Engineer: The target is the carrier domain of the non-reducing polyketide synthase stbA from Stachybotrys bisbyi: AAGPSKIPELRALISAYTGVKEADIPDDVAFASLGLDSLSAMELAGELESSLGIKVSSDDVTTSTVASLAKQLPSGGA

The starting design is an antibody Fv: VH: EVQLVQSGAEVKKPGESLKISCKGSGYSFTILRIGWVRQMPGKGLEWMGIINPKKSNTRYSPSFQGQVTISADKSISTAYLQWSSLKASDTAMYYCARASGYYYGGINLDYWGQGTLVTVSS VL: QSVLTQPPSVSGAPGQRVTISCTGSSSNIGAGNYVHWYQQLPGTAPKLLIYGNNRRDSGVPDRFSGSKSGTSASLAITGLQSEDEADYYCQSTDSIKLIVVFGGGTKLTVL

Computed backbone of the complex, before any changes:
């Protein structure tokens, strides 16, 4: 199905839980390096699933990157 | 673009109630928190508290606990700051701001409303 | 009486460098919490200037820089210009009370 990319929404969620502005989040940097602590990781993991359908445990989300989570998003299209 | 638009200036008498608003646009309102900041005339910035609009839970600065009510209506992307009985000492500029990050070290206030001047005098 | 201590005022001539200090404690800056800086031009709302100790917000000139060490932080402004005349606030988080804390503000005058 065609639709706009969900990458901006992913970036907005990561920004909300790390405090790093969307444009300043590198695609290949682990979220723990952006300041994501374990309490925030639990909440972020739940929000990633409910908002974007991304399945990741709270343990795994801290080592995740925008690039790694983007693989669970549908491709953008026309 | 992200915007926070606050309700207009208020002139009130002591003992009156007041509810001022902060409407967010240009982002998904429920994924980020809204904080409130007081600035008394000629003074600095004071943290009042914060709300998560998705869960409606709040955290107040100890100085403001029980003095004001922070609330939100996520269906219209709006946060509120409310007094049940204003005092002259409530005269100040009140800002809402969008908060990013969690409480442990990262929270910053990346977009601010234009402010609501509240004047309380007899 | 702000939680973070800033000088009440600093001044400099156009083209010069000024610094604004922000001194906290072990429960905030000393706990490893980030420091953010806001610029408040006269008659306007504060605007995020520096976040995460040393990251400039979008559109902020590179003559503004931030740093943090121990329980203190510093905002440096080089190439001082008349439009830099404003109040500057540092901000962090208190790890015990879990609240935002501000500095008392510093008025920068460009002479």
């Amino acid at each position: 199905a065609a639709g706009p990319s969900k990458i901006p929404e992913l970036r907005a969620l990561i920004s909300a839980y790390t405090g790093v502005k969307e444009a300043d989040i590198p695609d290949d940097v682990a979220f723990a390096s952006l300041g994501l602590d374990s309490l925030s990781a639990m909440e972020l993991a739940g929000e990633l699933e409910s908002s974007l359908g991304i399945k990741v445990s709270s343990d795994d989300v801290t080592t995740s990157t925008v690039a790694s989570l983007a693989k669970q998003l549908p491709s953008g299209g026309a | 673009e992200v915007q926070l638009v606050q309700s207009g200036a208020e002139v009130k008498k002591p003992g009156e109630s007041l509810k001022i608003s902060c409407k967010g646009s240009g982002y998904s309102f429920t994924i980020l928190r809204i904080g409130w900041v007081r600035q008394m005339p000629g003074k600095g910035l004071e943290w009042m508290g914060i709300i998560n609009p998705k869960k409606s839970n709040t955290r107040y600065s100890p100085s403001f606990q029980g003095q004001v009510t922070i609330s939100a209506d996520k269906s219209i992307s709006t946060a509120y700051l409310q007094w049940s009985s204003l005092k002259a000492s409530d005269t100040a500029m009140y800002y809402c701001a969008r908060a990013s990050g969690y409480y442990y070290g990262g929270i910053n206030l990346d977009y601010w409303g234009q402010g609501t001047l509240v004047t309380v005098s007899s | 009486q702000s939680v973070l201590t800033q000088p009440p005022s600093v001044s400099g001539a156009p083209g010069q460098r000024v610094t604004i200090s922000c001194t906290g404690s072990s429960s905030n800056i000393g706990a490893g919490n980030y420091v953010h800086w806001y610029q408040q031009l006269p008659g306007t709302a504060p605007k995020l200037l520096i976040y995460g100790n040393n990251r400039r917000d979008s559109g902020v000139p590179d003559r503004f820089s931030g740093s943090k060490s121990g329980t203190s932080a510093s905002l440096a402004i080089t190439g001082l210009q008349s439009e830099d005349e404003a109040d500057y606030y540092c901000q962090s988080t208190d790890s015990i009370k879990l609240i935002v804390v501000f500095g008392g503000g510093t008025k920068l005058t460009v002479l």

How does it sit?

Analyst: All structures and binding changes here come from a structure prediction model's assessment of the interface, not from measurement. Numbering runs sequentially along each chain, and binder residues are labelled heavy or light.

Heavy Ile31 and Leu32 rest on a target helix at Ala12, Leu13 and Ala16. In CDR-H3, heavy Gly101 hydrogen-bonds backbone to backbone with target Ala16, and heavy Tyr102 lies against target Tyr17 and Glu43. Heavy Lys54 and Lys55 form salt bridges with target Glu47 and Glu43, while heavy Asp110, light Tyr51 and light Asp57 gather around target Lys21. This is our first incumbent, the design each round builds on until a variant beats it.

Engineer: What happens to binding if we go with heavy Y102M and light R55H?

Analyst: Predicted binding is roughly unchanged, so the incumbent stays. Heavy Met102 keeps the contact with target Tyr17 but loses Glu43, which also loses its salt bridge to heavy Lys55. Light His55 gives up the arginine's faint touch on target Asp24. The contacts don't explain why these losses cost so little.

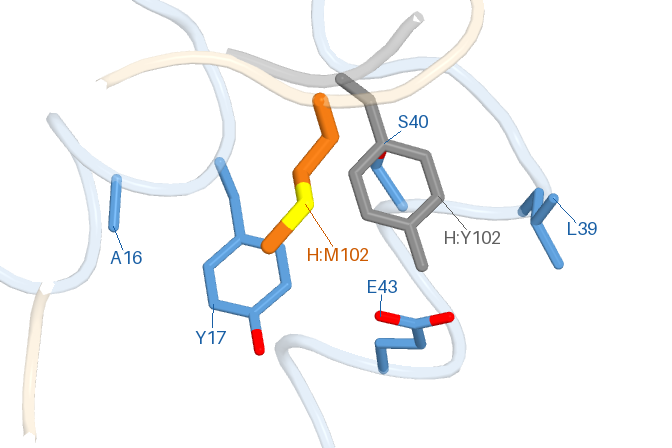
Heavy Y102M, with the old side chain gray, the new one orange, and target residues including Tyr17 and Glu43 blue. Here and below, any dashes link polar atoms that lie close in one sampled model; the description keeps to bonds found in a majority of the models.

Engineer: Do heavy G101Q and light Y34A bring stronger binding than the incumbent's?

Analyst: No, predicted binding weakens sharply. Heavy Gly101 bonds to target Ala16, and light Tyr34 in CDR-L1 grazes target Leu34 and Gly35. The variant has no dependable pose to compare, and I can't separate the two swaps.

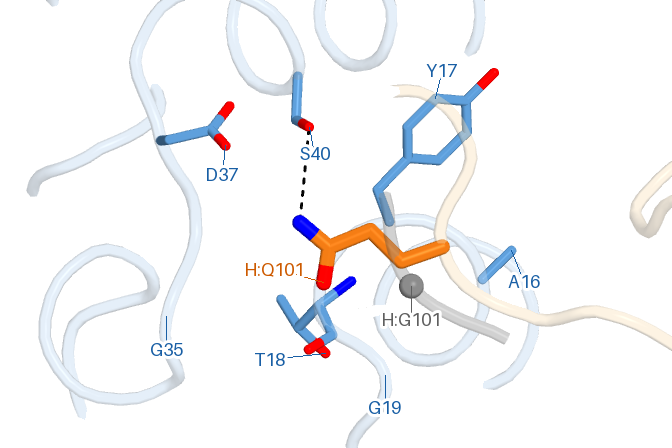
Heavy G101Q beside target Ala16, Tyr17, Thr18 and Gly19.

Engineer: Do heavy R33K and G101L strengthen or weaken the complex?

Analyst: They weaken it greatly in the model, which can't place the variant reliably. Heavy Arg33 in CDR-H1 has no stable target contact to lose. Leucine may crowd the glycine's close approach to target Ala16, though either swap could contribute.

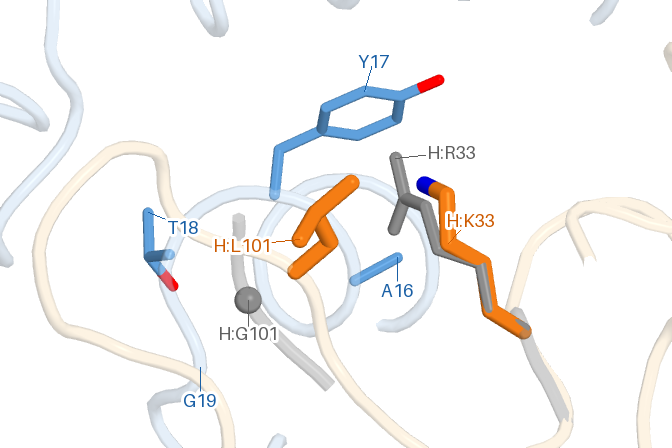
Heavy G101L and R33K laid onto the earlier design's pose, near target Ala16 through Gly19.

Engineer: I'm deciding whether to order heavy R33M. Does it bind better or worse than the incumbent?

Analyst: Worse; predicted binding drops, and the pose is uncertain. Direct contacts don't explain it, since the arginine holds none steadily with the target. It may instead support the neighboring binder loops.

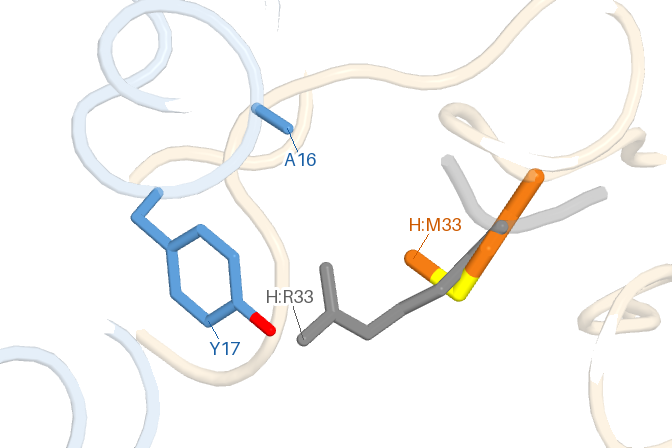
Heavy R33M with target Ala16 and Tyr17.

Engineer: What is the net effect of heavy G101R with G106A?

Analyst: A large predicted loss, with no trustworthy pose. In the incumbent, these CDR-H3 glycines bond to target Ala16 and brush target Gly19, respectively. Glycine permits tight approaches and unusual backbone angles, so adding side chains may distort the loop.

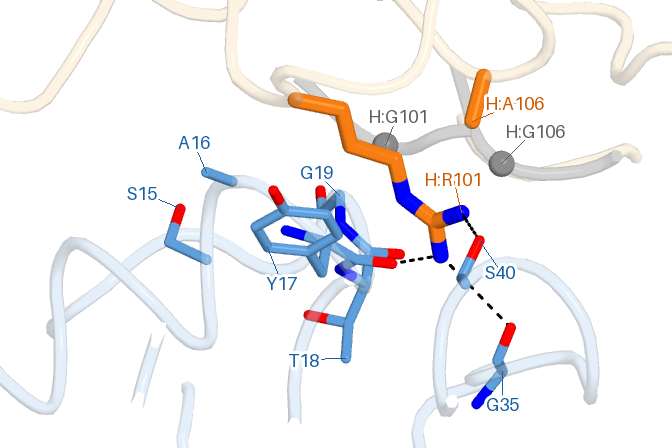
Heavy G101R and G106A near target Ser15 through Gly19.

Engineer: True or false: heavy G101I with light R55K strengthens binding.

Analyst: False; modelled binding gets much weaker, and the placement is unclear. The light swap keeps the charge at a position that only skims target Asp24. I suspect the branched isoleucine beside target Ala16 more, but this round doesn't isolate it.

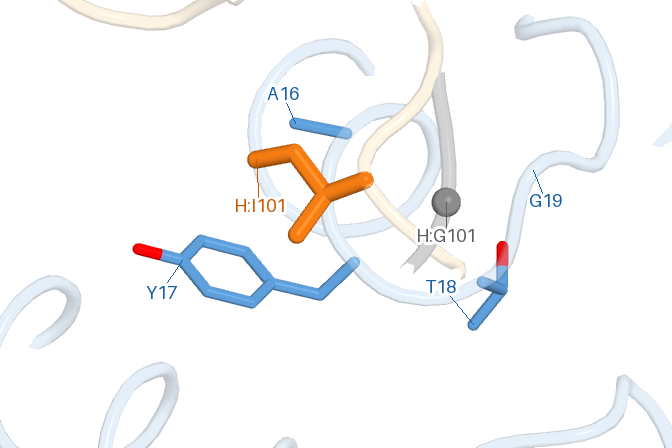
Heavy G101I laid onto the earlier design's pose, beside target Ala16 through Gly19.

Engineer: What happens with heavy G101Y alone?

Analyst: Binding is predicted to weaken, and no clear pose emerges. Replacing this glycine is therefore enough to hurt. Its backbone bond to target Ala16 probably demands a closeness or loop shape that a bulky side chain prevents.

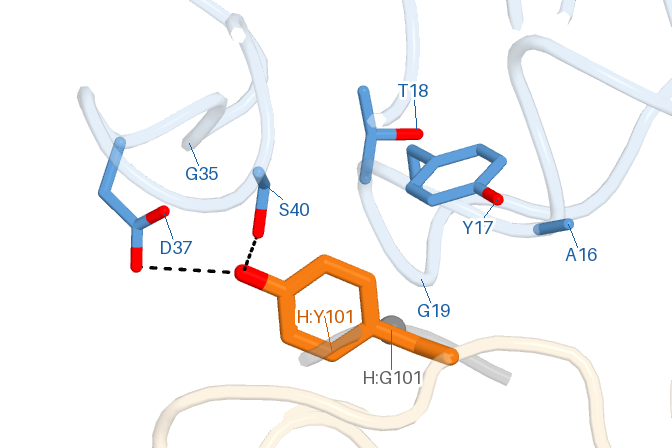
Heavy G101Y with target Ala16, Tyr17, Asp37 and Ser40.

Engineer: Do heavy S28F and Y103S give stronger binding than the incumbent?

Analyst: Yes, stronger binding is predicted, and both swaps enter the new incumbent. Neither original residue holds a steady target contact. Heavy Phe28 in CDR-H1 now lies against target Pro8 and Glu9, and heavy Ser103 in CDR-H3 lightly touches target Asp37 and Ser40. The ring may cover more of the helix while the small serine lets its loop settle, but neither earns the credit alone.

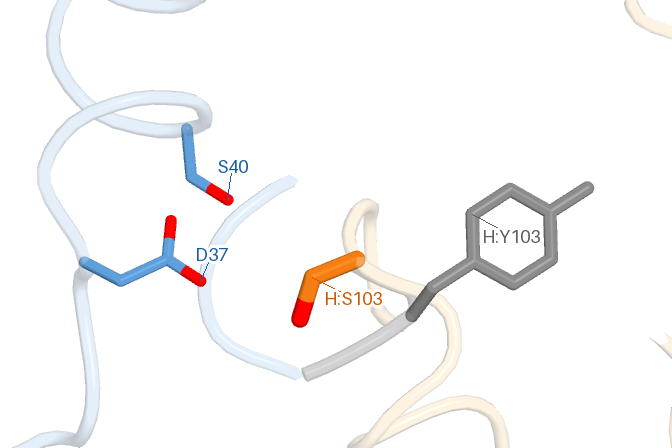
Heavy Y103S beside target Asp37 and Ser40.

Engineer: Do heavy S100N and G105T strengthen or weaken that complex?

Analyst: They strengthen it in the prediction, and both carry forward. Heavy Ser100 hydrogen-bonds to the side chain and backbone of target Ser15. Asparagine keeps the side-chain bond and reaches target Gly19. Heavy Thr105 grazes target Asp37, where glycine has no lasting contact, and heavy Gly101 gains a backbone bond to target Ser15. Together, the swaps seem to seat CDR-H3 more snugly.

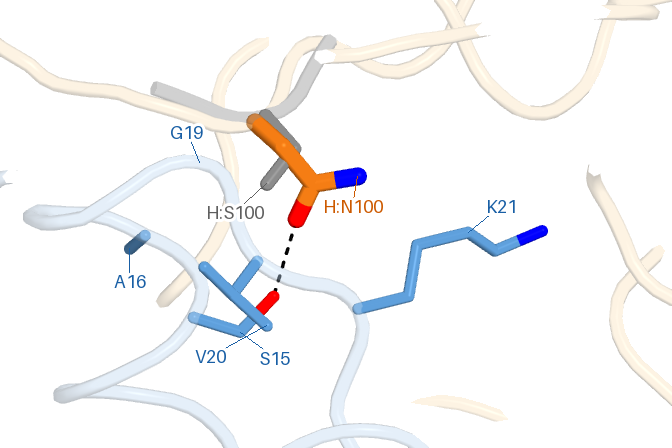
Heavy S100N with target Ser15, Ala16 and Gly19.

Engineer: Suppose I order light D57E. Does it bind better or worse?

Analyst: Far worse, by the prediction. Both acids at this CDR-L2 position touch target Lys21 and form a salt bridge with it. In the variant, that lysine gains a bridge to heavy Asp110 but also sits near the positive heavy Arg98, and heavy Gly101 loses its bond to target Ser15. The longer acid may shift a finely arranged cluster of charges.

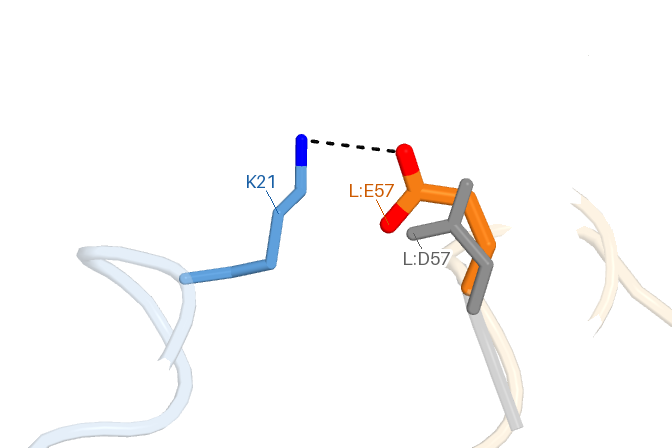
Light D57E beside target Lys21.

Engineer: What is the net effect of giving the incumbent heavy I31V and Y111W?

Analyst: A large loss in computed binding. Heavy Val31 still meets target Ala12 and Leu13 but lacks isoleucine's reach to Glu9. Heavy Trp111 in CDR-H3 loses tyrosine's slight touch on target Lys21. Light Asp57 also stops nestling against that lysine, and heavy Gly101 loses its bond to target Ser15. Small losses may be adding up.

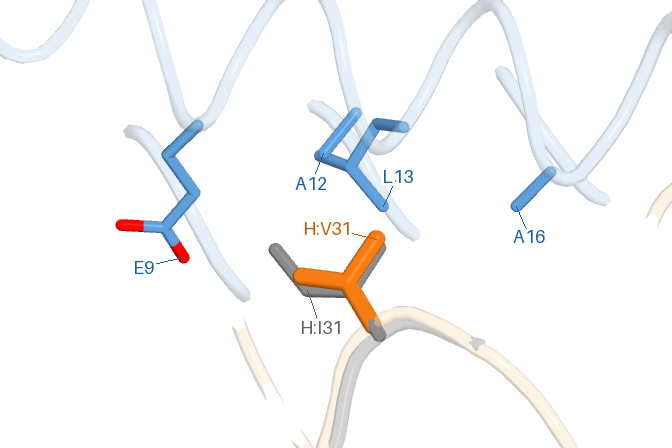
Heavy I31V with target Glu9, Ala12, Leu13 and Ala16.

Engineer: True or false: heavy L32D with light D57R strengthens binding.

Analyst: False; expected binding falls steeply, and the pose is unresolved. One swap puts a charge where leucine covers target Ala16, and the other turns an acidic partner of target Lys21 positive. Either is plausibly harmful.

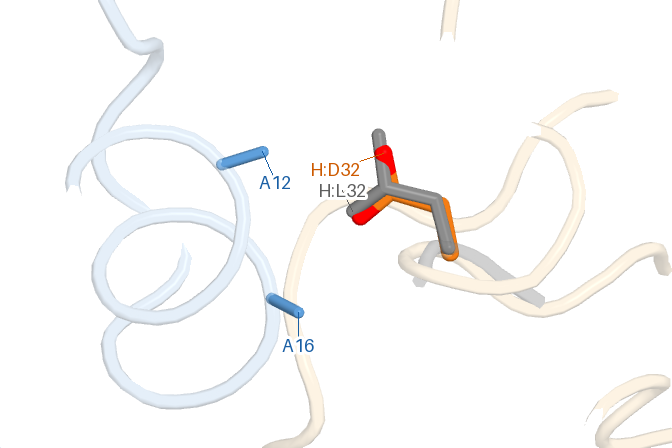
Heavy L32D laid onto the earlier design's pose, near target Ala12 and Ala16.

Engineer: What happens if we go with heavy G101E and Y102F?

Analyst: Predicted binding gets far weaker, with no reliable placement. In the incumbent, both residues bond to the backbone of target Ala16, and the tyrosine lies against target Tyr17, Ser40 and Glu43. The result fits the other swaps of heavy Gly101, although the missing hydroxyl could also matter.

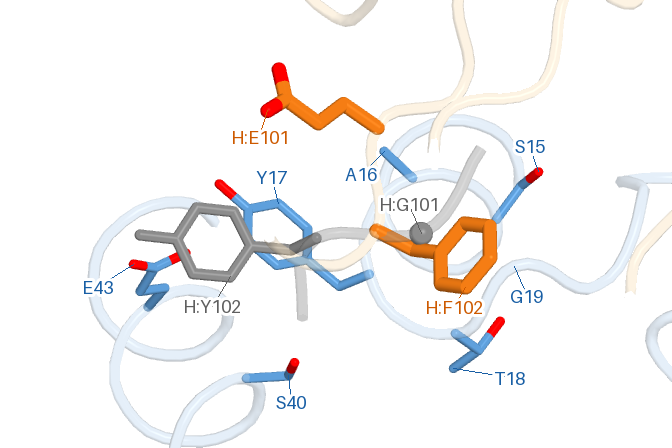
Heavy Y102F and G101E near target Ala16, Tyr17, Ser40 and Glu43.

Engineer: Does heavy L32Y bring stronger binding than the incumbent's?

Analyst: Yes, modelled binding improves, making this the incumbent. Leucine touches only target Ala16, whereas tyrosine spans Ala12, Ser15 and Ala16 and hydrogen-bonds to Ser15 and Glu22. The small alanines probably leave room for a ring whose hydroxyl can reach polar neighbors. Heavy Lys55 gains a salt bridge to target Glu43 and heavy Asn100 a bond to the backbone of target Gly19. Heavy Gly101 loses its bond to target Ser15, so that bond appears dispensable.

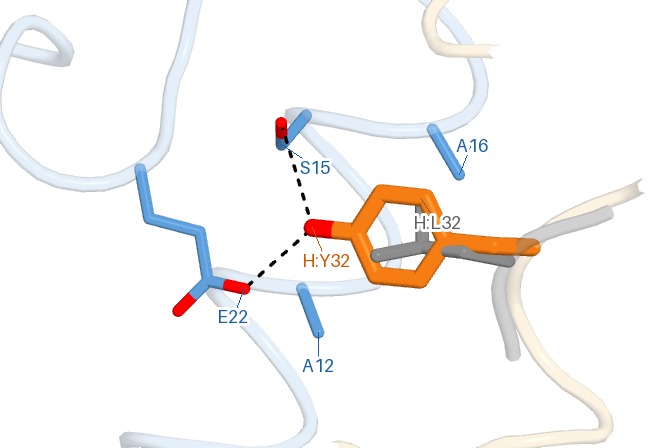
Heavy L32Y with target Ala12, Ser15, Ala16 and Glu22.

Engineer: Does light D57Q strengthen or weaken the complex?

Analyst: It weakens the predicted complex severely. Neutral glutamine loses the salt bridge and only brushes target Lys21. Heavy Asp110 also loses its contact with that lysine, and light Tyr51 its bond to the lysine's backbone. Taken with the glutamate result, this suggests that both aspartate's charge and its short length matter.

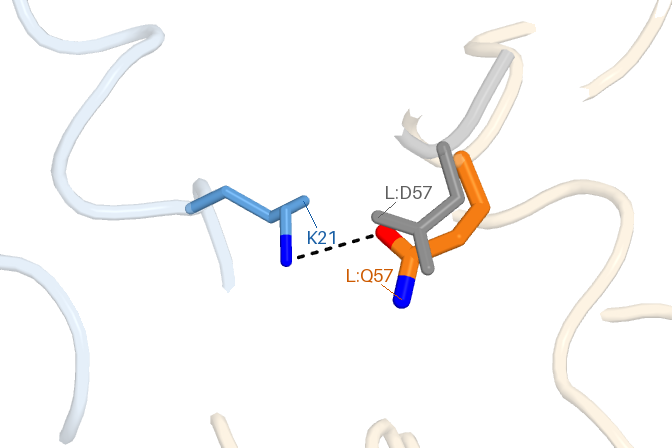
Light D57Q beside target Lys21.

Engineer: I'm considering ordering heavy N100W. Better or worse than the incumbent?

Analyst: Much worse in predicted binding. Tryptophan spreads over target Ser15, Ala16 and Gly19 through Lys21, but trades asparagine's hydrogen bonds for a bond to the Ser15 backbone. Heavy Tyr32, Asn108 and Asp110 lose contacts with target Ala12, Gly19 and Lys21, respectively. The large ring seems to gain its footing by displacing its neighbors.

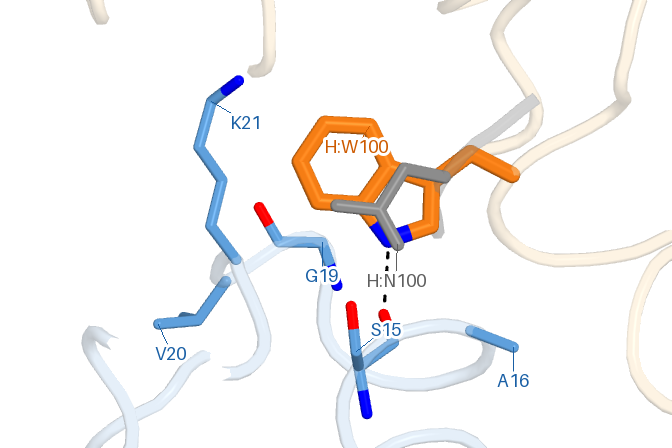
Heavy N100W with target Ser15, Ala16, Gly19, Val20 and Lys21.

Engineer: What is the net effect of heavy I31N with Y102L?

Analyst: A steep predicted loss, without a credible pose. Asparagine puts a polar group where isoleucine covers target Ala12 and Leu13. Leucine removes the ring lying against target Tyr17, Leu39, Ser40 and Glu43. Methionine's tolerance at heavy position 102 in an earlier background makes me suspect I31N, but the pair can't settle that.

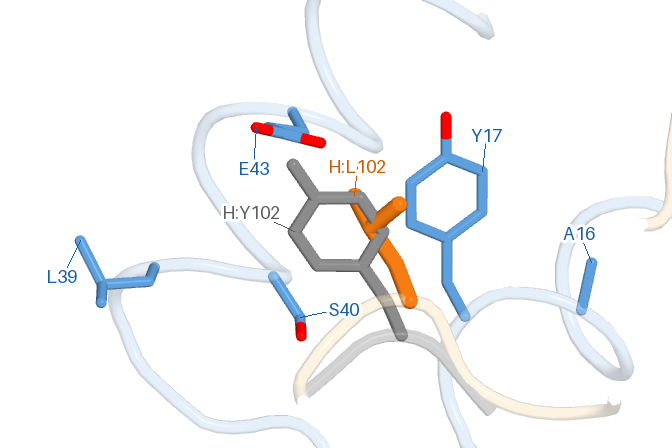
Heavy Y102L near target Tyr17, Leu39, Ser40 and Glu43.

Engineer: True or false: heavy Y32D with Y102F strengthens binding.

Analyst: False; computed binding is far weaker. Heavy Asp32 loses tyrosine's contacts and sits near target Glu22, where like charges probably repel. Heavy Phe102 keeps target Tyr17, Ser40 and Glu43 but loses Leu39 and the backbone bond to Ala16. Heavy Asn100's hydrogen bonds and heavy Lys55's salt bridge go too. Gains elsewhere, including a bond from heavy Thr105 to target Asp37, apparently don't compensate.

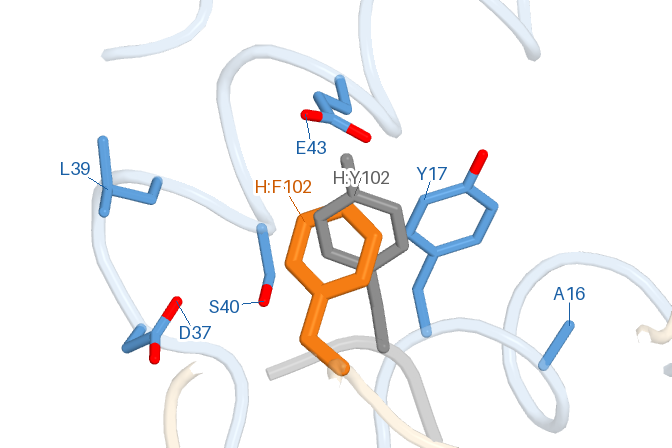
Heavy Y102F with target Ala16, Tyr17, Leu39, Ser40 and Glu43.

Engineer: Which design ranks best overall?

Analyst: The one carrying heavy S28F, L32Y, S100N, Y103S and G105T. Its interface is confidently modelled, and its predicted binding is far better than the start's: VH: EVQLVQSGAEVKKPGESLKISCKGSGYFFTIYRIGWVRQMPGKGLEWMGIINPKKSNTRYSPSFQGQVTISADKSISTAYLQWSSLKASDTAMYYCARANGYSYTGINLDYWGQGTLVTVSS VL: QSVLTQPPSVSGAPGQRVTISCTGSSSNIGAGNYVHWYQQLPGTAPKLLIYGNNRRDSGVPDRFSGSKSGTSASLAITGLQSEDEADYYCQSTDSIKLIVVFGGGTKLTVL

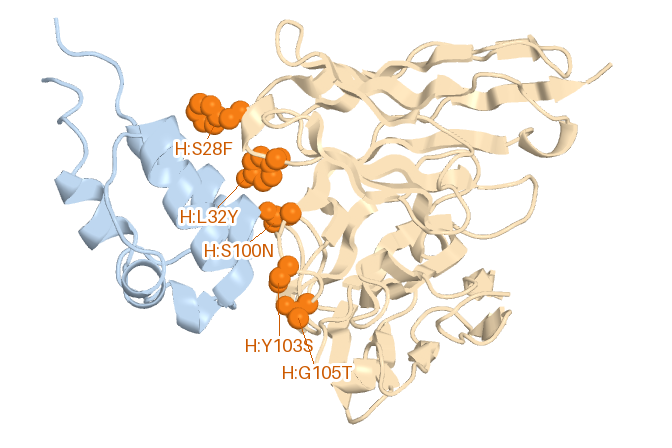
The whole final complex, with the target pale blue, the binder pale orange, and side chains that differ from the start as orange spheres.

Engineer: What does this target want from a binder?

Analyst: Along the target helix from Pro8 to Ala16, the predictions favor nonpolar cover from heavy Phe28, Ile31 and Tyr32, with the tyrosine also bonding to target Ser15 and Glu22. In CDR-H3, they favor a compact polar side chain like heavy Asn100 and glycine at heavy position 101, next to the target backbone. Heavy Tyr102 supplies a broad surface against target Tyr17, and small, polar heavy Ser103 bonds to target Asp37 and Ser40. Of the retained swaps, only heavy L32Y shows its benefit alone.

They also favor matched charges: heavy Lys54 and Lys55 facing target Glu47 and Glu43, and a short acid, light Asp57, holding target Lys21 alongside the ring of light Tyr51. They argue against replacing heavy Gly101 or Arg33, a bulky ring at heavy position 100, an acid at heavy position 32, and lengthening or neutralizing light Asp57.